# Fitting a nanobody to an archaeal phosphatase-domain protein

The site posed a mixed chemical problem. Acidic and neutral polar side chains lined a helix beside a group of greasy ones, with arginines at the margins, so a binder had to replace the water around polar groups while also covering hydrocarbon. The target was an archaeal protein containing a tyrosine-specific protein phosphatase domain, and the binder was a nanobody. All structures, and all verdicts on binding, came from computation rather than measurement.

Target sequence: MELPLSTTVKAGNWHLDPAEVVEGSLWYGSAPGYDELVALKARLGSSLAIVDLTHNREEQESCKKLGITYDERTPSIEESYAPIPLSKLKLVAQIVDDNIQSGRKVLLHCTAGLGRSPTFAAAYLVHCGLSLSEAKERVTRDRPVWKGKDAAYAGSLEEFAKIQELTRSTF

Starting nanobody: QVQLQESGGGLVQPGGSLRLSCAASGFVFRINYLRWYRQAPGEEREFVAFIRLSDGYTNYADSVKGRFTISRDNGKNTLYLQMNSLKPEDTAVYFCVASRNPFETSWGQGTQVTVSS

Structure prediction before any mutation:
Amino acid sequence: MELPLSTTVKAGNWHLDPAEVVEGSLWYGSAPGYDELVALKARLGSSLAIVDLTHNREEQESCKKLGITYDERTPSIEESYAPIPLSKLKLVAQIVDDNIQSGRKVLLHCTAGLGRSPTFAAAYLVHCGLSLSEAKERVTRDRPVWKGKDAAYAGSLEEFAKIQELTRSTF
Amino acid sequence: QVQLQESGGGLVQPGGSLRLSCAASGFVFRINYLRWYRQAPGEEREFVAFIRLSDGYTNYADSVKGRFTISRDNGKNTLYLQMNSLKPEDTAVYFCVASRNPFETSWGQGTQVTVSS
């Protein structure tokens, strides 16, 4: 029996463990420090990939040193409560999907793991065909605090879900 | 659902080449990625390459970059893997894989590739 990620070393900024939202493939959470990156690589191996919504230069250098895939295509998402453009929701969902389809295990993160990354994790699940309700349930299962669910981010997700539903209906 | 049939495997000497084919049928319009995976005896399945169907973007495992080429026929639902400069460590069963997303993935039966002198 393998231990969940929650039993790894809790150092740096990790108040809550990353939440697993696609079994064996996708977690979201707060920004890992160097020690968390070392622990993640030890646990997940060379298949670990980072999708960093903050585009942190120091983290990028740490990933380079550790041989961890850092997906540089990821746009920087400013911490705000303004609506997230649908094009950014779609782009990040595609980046996550490409990494998963390459056999990688993805950590999708922002700074605190409370606003941006759960919103983009939910968008990815909607992209995969889950209802928005199911996506929200998965995102909050192990990390119940989500500061974006009642704000402009929630509106952005609702609009994204409508577009995804319409696209599927035309097939 | 999506049905996948691989062909083109066989025995080849080190340094040789093979071309694998995979015919896809059924609900192929729901596919976003076509992929190759391989599995050596006693090992876990290993990613080899994908092609994203929307725009043709390709990606490869580091172990095969520069030696293997994934492609597909325009207008046909056939996936290819051109394998050049083959090595004994490439010996495996090769699987064609079709994915819409991580929750909706179909696997072929596999075709054996053996690289041996």

Numbering runs sequentially along each chain, without an antibody scheme. Replacements are always in the binder, and each mutant was made from, and compared with, the best design so far.

## R35->K + F50->D + N59->S

R35 in CDR1 hydrogen-bonded to the side chain and backbone of the target's Q101. In CDR2, F50 lay against the target's D98, Q101 and S102, and N59 hydrogen-bonded to that serine. When these three replacements went in, predicted affinity fell steeply.

No reliable pose emerged. An aspartate facing the target's D98 would be repelled, and lysine cannot reproduce arginine's hydrogen-bonding geometry, but the effects could not be separated.

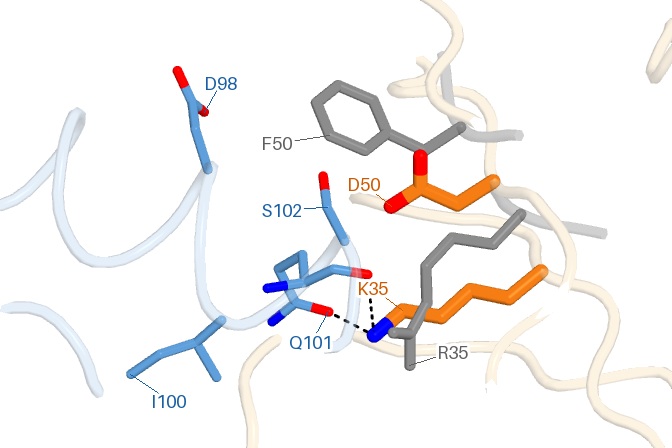
F50->D and R35->K near the target's D98, I100, Q101 and S102, with old side chains gray, new ones orange and target residues blue. Here and below, any dashes link polar atoms that lie close in one sampled model; the description keeps to bonds found in a majority of the models.

## N59->Y + N101->I

N59 supplied the bond to the target's S102, while N101 in CDR3 rested on the target's C128 and hydrogen-bonded to its backbone. My read of the prediction was a large loss in affinity.

The complex could not be modelled with confidence. Isoleucine has no side-chain donor or acceptor, and tyrosine puts its polar group much farther out, so both bonds were plausibly forfeited.

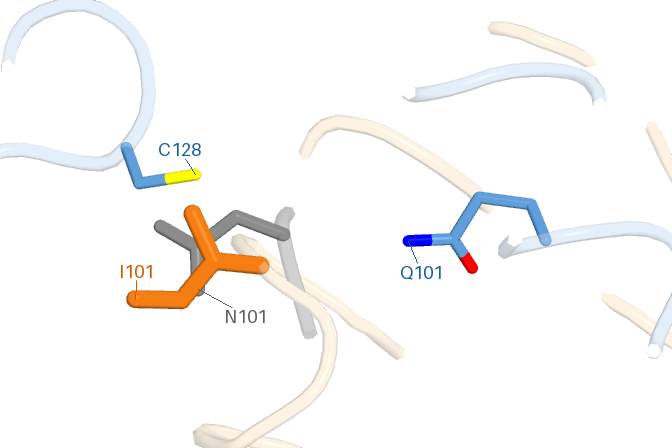
N101->I beside the target's Q101 and C128.

## Y33->Q + N101->R

Y33 in CDR1 hydrogen-bonded to the target's Q94 and D98 and leaned on its D97 and Q101; N101 again held the target's C128. Given these replacements, the mutant was expected to fall far short of the starting design.

Its placement was uncertain. Glutamine lacks tyrosine's broad ring, and arginine may be too long for a close backbone contact. Either could have been responsible.

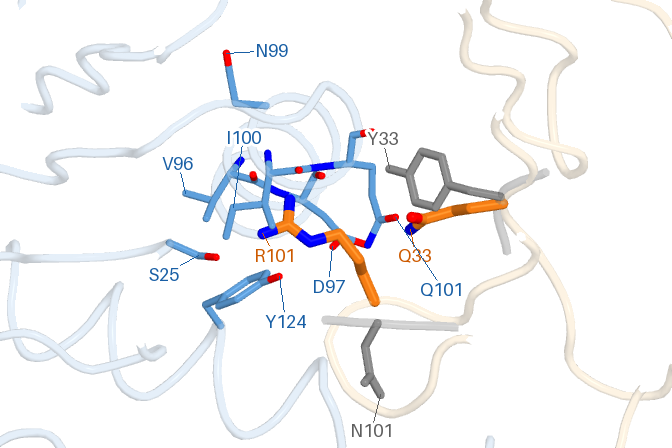
Y33->Q and N101->R, laid onto the earlier design's pose, with target residues including D97, I100, Q101 and Y124.

## N101->D + P102->D

Next to N101 and its bond to the target's C128, P102 sat against the target's I100 and Y124. With aspartate at both positions, the binder was predicted to bind much less avidly.

There was no dependable pose. Aspartate keeps asparagine's shape but loses its donor, and burying adjacent carboxylates against nonpolar surface was probably costly.

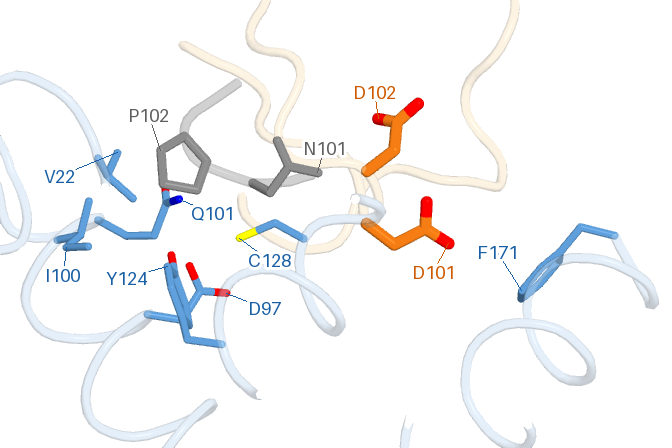
P102->D and N101->D, laid onto the earlier design's pose, near target residues including V22, I100, Y124 and C128.

## R35->I + P102->D

These replacements removed R35's hold on the target's Q101 and P102's contact with its I100 and Y124. Once they were introduced, computed affinity dropped sharply.

The model gave no trustworthy arrangement. I suspect a double mismatch, with hydrocarbon where hydrogen bonds had been and charge where hydrocarbon had been.

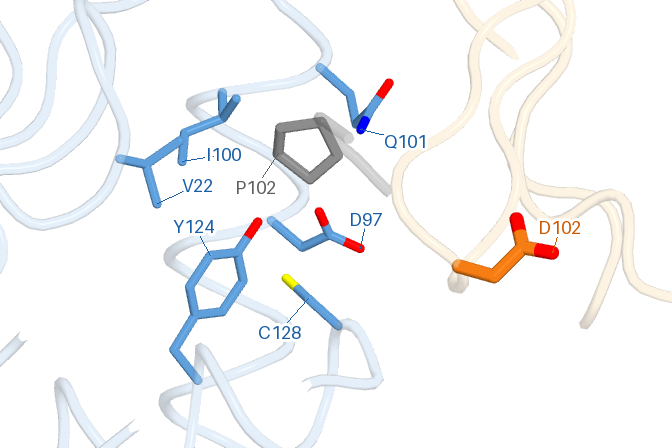
P102->D, laid onto the earlier design's pose, near target residues including V22, I100, Y124 and C128.

## F29->S + F103->W

F29 in CDR1 lay on the target's terminal F171. F103 in CDR3 covered a largely hydrophobic patch formed by the target's V22, L125, C128, L130 and R138. I read this mutant as a probable gain in affinity, and it became the best design so far.

W103 kept the same partners, while S29 only grazed the target's F171. P102 traded the target's I100 for C128, F50 left its S102, and the binder's R52 was no longer near its like-charged R73. The larger indole may have filled the patch better, though the serine could also have contributed.

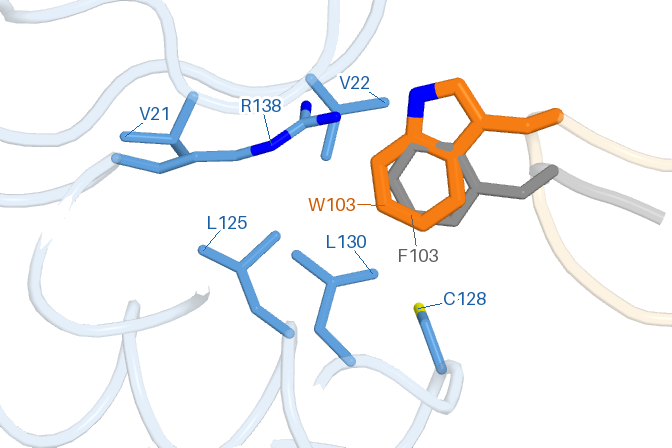
F103->W among the target's V21, V22, L125, C128, L130 and R138.

## S29->N + F50->H + N59->S

S29 skimmed the target's F171, F50 rested on its D98 and Q101, and N59 bonded to its S102. This mutant was expected to bind far more weakly than the best design so far.

It had no well-defined pose. Histidine is smaller and more polar than phenylalanine, and serine may not reach as far as asparagine. Both CDR2 replacements were likelier culprits than the peripheral one at 29.

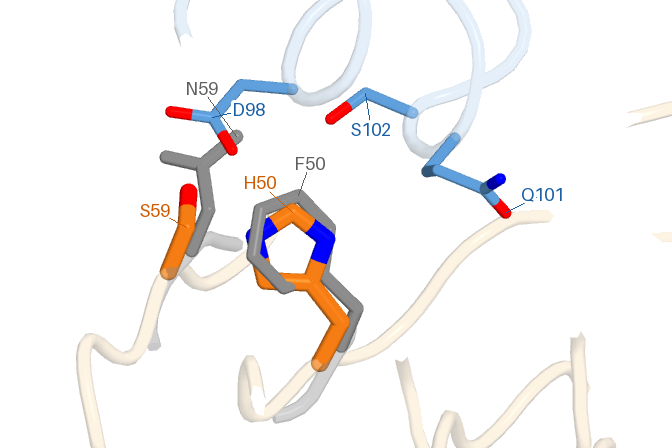
F50->H and N59->S facing the target's D98, Q101 and S102.

## N32->K

N32 in CDR1 made no lasting contact with the target. With lysine there, the model suggested that the binder might well bind more avidly, and the replacement was carried forward.

K32 hydrogen-bonded to the backbone of the target's H127. Elsewhere, F50 regained the target's S102 and R52 returned near its R73, while Y33 lost a bond to its D97 and W103 lost touch with its R138. This gain belonged to one replacement, most likely because lysine could reach a backbone carbonyl that asparagine could not.

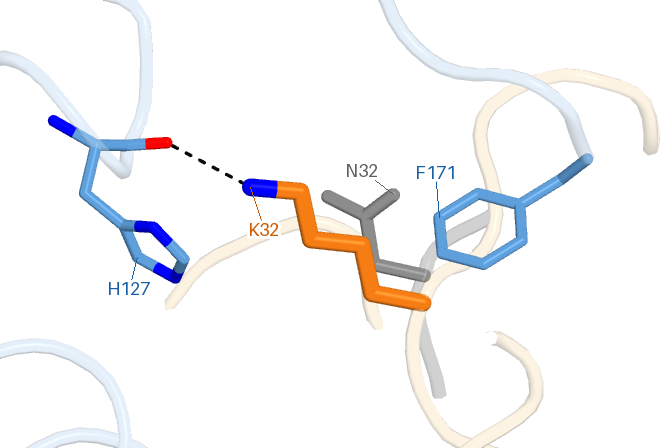
N32->K with the target's H127 and F171.

## P102->V + E104->R

By now P102 rested on the target's V22 and I100, and the binder's E104, also in CDR3, had no steady partner. When both were replaced, predicted affinity rose, and the pair was kept.

V102 touched the same residues as proline, and the binder's R104 found no partner either. The binder's R100 was no longer near the target's R168. Relief of that repulsion or a freer loop backbone may have helped, but the contacts did not settle it.

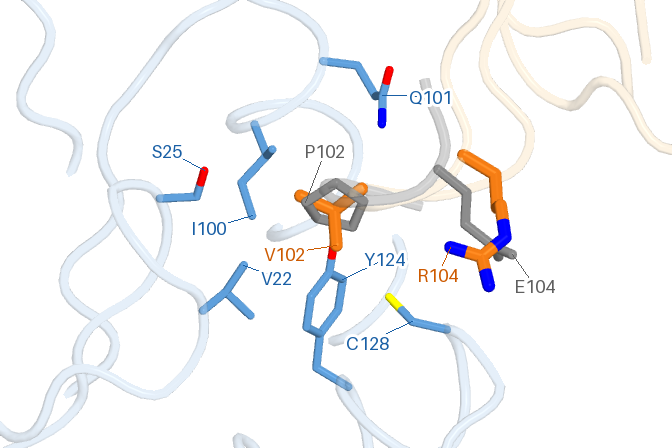
P102->V and E104->R near target residues including V22, I100, Y124 and C128.

## R30->G + Y57->G

R30 in CDR1 brushed the target's F171, and Y57 in CDR2 brushed its R73 and D98. My read was that predicted affinity showed no real difference, and neither glycine was kept.

G30 just reached the target's S169, and G57 made no persistent contact. Apparently these large side chains at the rim had been contributing little.

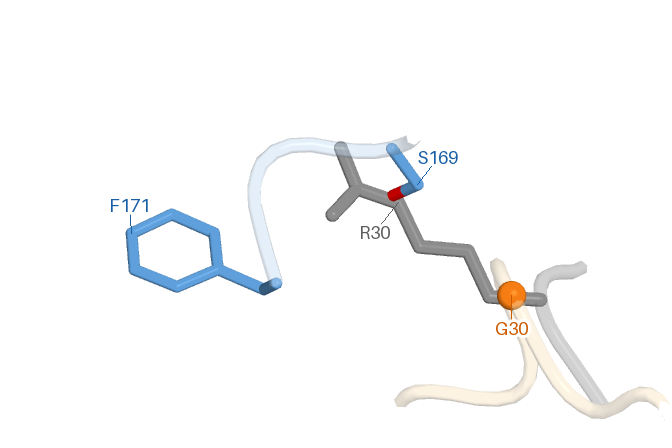
R30->G near the target's S169 and F171.

## F50->T + V102->I

F50 covered the target's D98, Q101 and S102, and V102 lay on its V22 and I100. Given this pair, the mutant was expected to trail the best design so far by a wide margin.

No convincing pose was found. Threonine probably left a gap over the helix, although crowding by isoleucine's extra carbon could not be excluded.

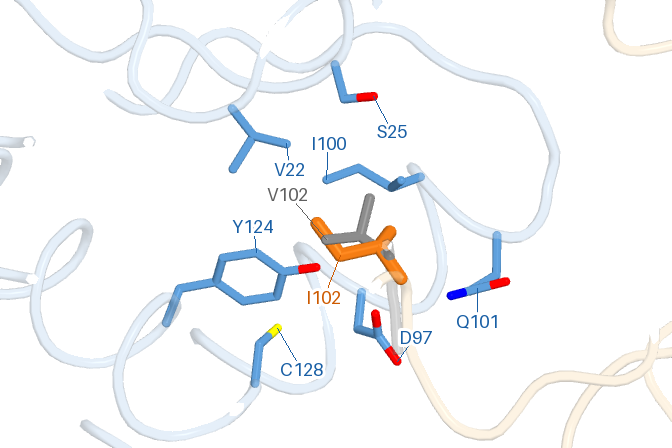
V102->I near target residues including V22, I100, Y124 and C128.

## F50->M + R52->N

Beside F50 and its patch of helix, R52 in CDR2 formed a salt bridge with the target's D98 and touched its Q94, but sat near its positive R73. With both replaced, the binder was predicted to bind much as before, so the best design so far stood.

M50 still covered the target's D98 and Q101, and N52 hydrogen-bonded to D98. Y57 settled against the target's R73 and D98, and N59 against its S102. Methionine seemed to supply nonpolar bulk that aspartate, histidine and threonine lacked, and losing the salt bridge may have been offset by losing the repulsion.

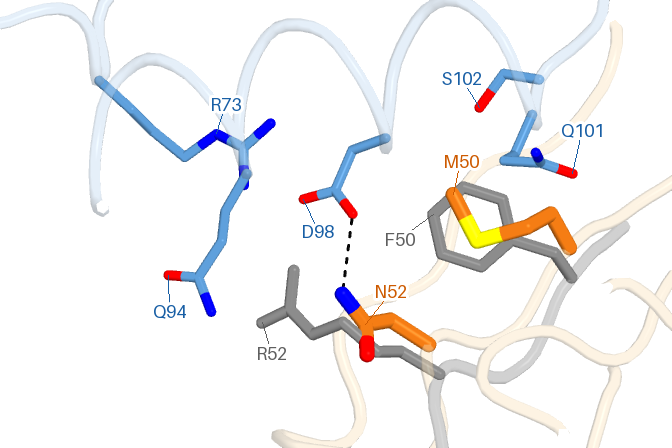
F50->M and R52->N with the target's R73, Q94, D98, Q101 and S102.

## R30->G + R100->F + T105->N

R30 grazed the target's F171, while the binder's R100 and T105 in CDR3 had no steady contacts. With all three replacements in place, computed affinity rose, giving a new best design so far.

Neither G30 nor F100 engaged the target consistently. N105 lightly touched the target's Q101, and V102 added its C128. These small changes hardly explained the gain, which may have come from loop conformation or altered charge.

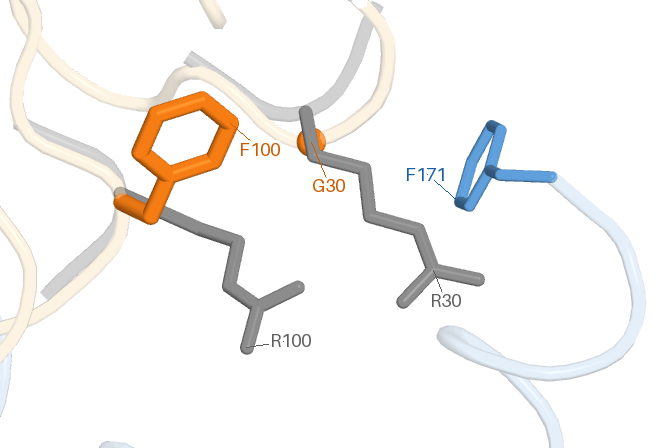
R30->G and R100->F, shown with the target's F171.

## K32->N + V102->P

These replacements restored two starting residues. K32 had bonded to the backbone of the target's H127, and V102 had lain on its V22, I100 and C128. I read the prediction as a loss in affinity, and the mutant was set aside.

N32 made no steady contact. P102 kept valine's partners and added the target's Y124, and W103 gained a hydrogen bond to its E23. Those additions evidently did not compensate, consistent with the benefit seen for lysine alone.

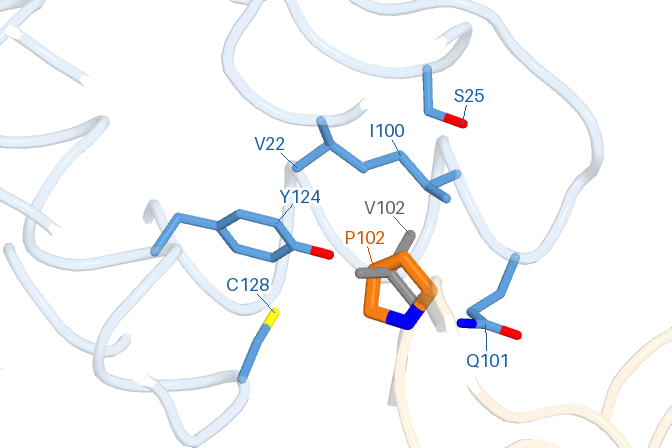
V102->P near target residues including V22, I100, Y124 and C128.

## R35->G + R52->S + N59->D

R35 bonded to the target's Q101, R52 paired with its D98, and N59 bonded to its S102. Given these replacements, predicted binding fell far below that of the best design so far.

The pose could not be established. Disturbing three polar anchors on one helix was probably too much, though their individual costs remained unknown.

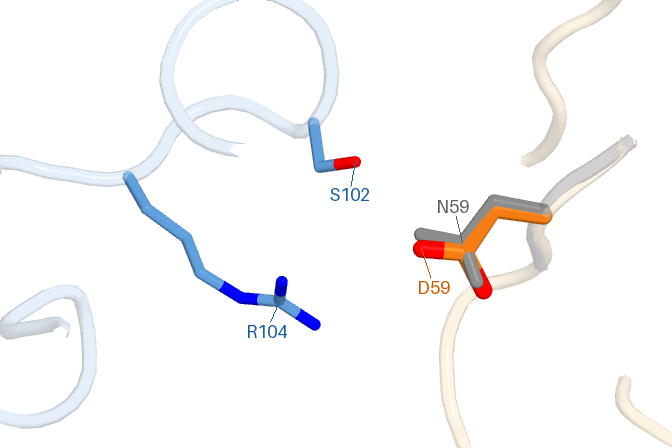
N59->D, laid onto the earlier design's pose, near the target's S102 and R104.

## W103->K

W103 covered the target's V22, L125, C128 and L130. With lysine in its place, the binder was expected to bind far less avidly, and tryptophan stayed.

K103 made no steady contact. K32 also lost its bond to the target's H127, and V102 came off its V22. A flexible cation presumably could not stand in for a ring on this greasy patch, especially near the target's R138, and the neighboring contacts loosened with it.

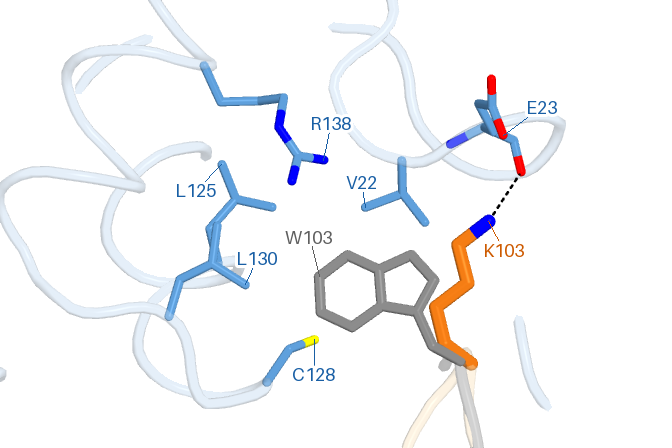
W103->K among the target's V22, E23, L125, C128, L130 and R138.

## The resulting design

The best design overall carried F29->S + R30->G + N32->K + R100->F + P102->V + F103->W + E104->R + T105->N. It was predicted to bind far better than the starting nanobody, with a confidently modelled interface.

Final sequence: QVQLQESGGGLVQPGGSLRLSCAASGFVSGIKYLRWYRQAPGEEREFVAFIRLSDGYTNYADSVKGRFTISRDNGKNTLYLQMNSLKPEDTAVYFCVASFNVWRNSWGQGTQVTVSS

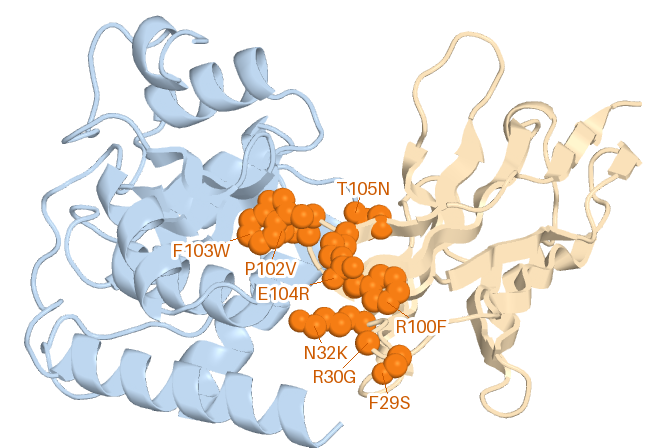
The whole final complex, with the target pale blue, the binder pale orange and side chains that differ from the start as orange spheres.

## What this target wants from a binder

The predictions favored a large aromatic at binder position 103, over the target's V22, L125, C128 and L130, with a compact nonpolar neighbor such as valine at 102. They also favored lysine at 32, reaching the backbone of the target's H127. Positions 32 and 103 had the cleanest evidence, since each was changed alone.

Along the target's polar helix, the favored design retained Y33 against D98, R35 and S99 bonded to Q101, N59 bonded to S102, and framework F47 covering Q101 and S102. The binder's N101 held the backbone of the target's C128. Position 50 appeared to need nonpolar bulk and 52 a partner for the target's D98, with methionine and asparagine together an acceptable alternative to phenylalanine and arginine. Rim positions 29, 30 and 57 tolerated small residues.

The predictions argued against lysine at 103 and, less directly, against aspartate at 102, small or polar residues at 50, and replacing Y33, R35, N59 or N101. Those latter warnings came from combined replacements, so they mark risky positions without showing that each residue is indispensable.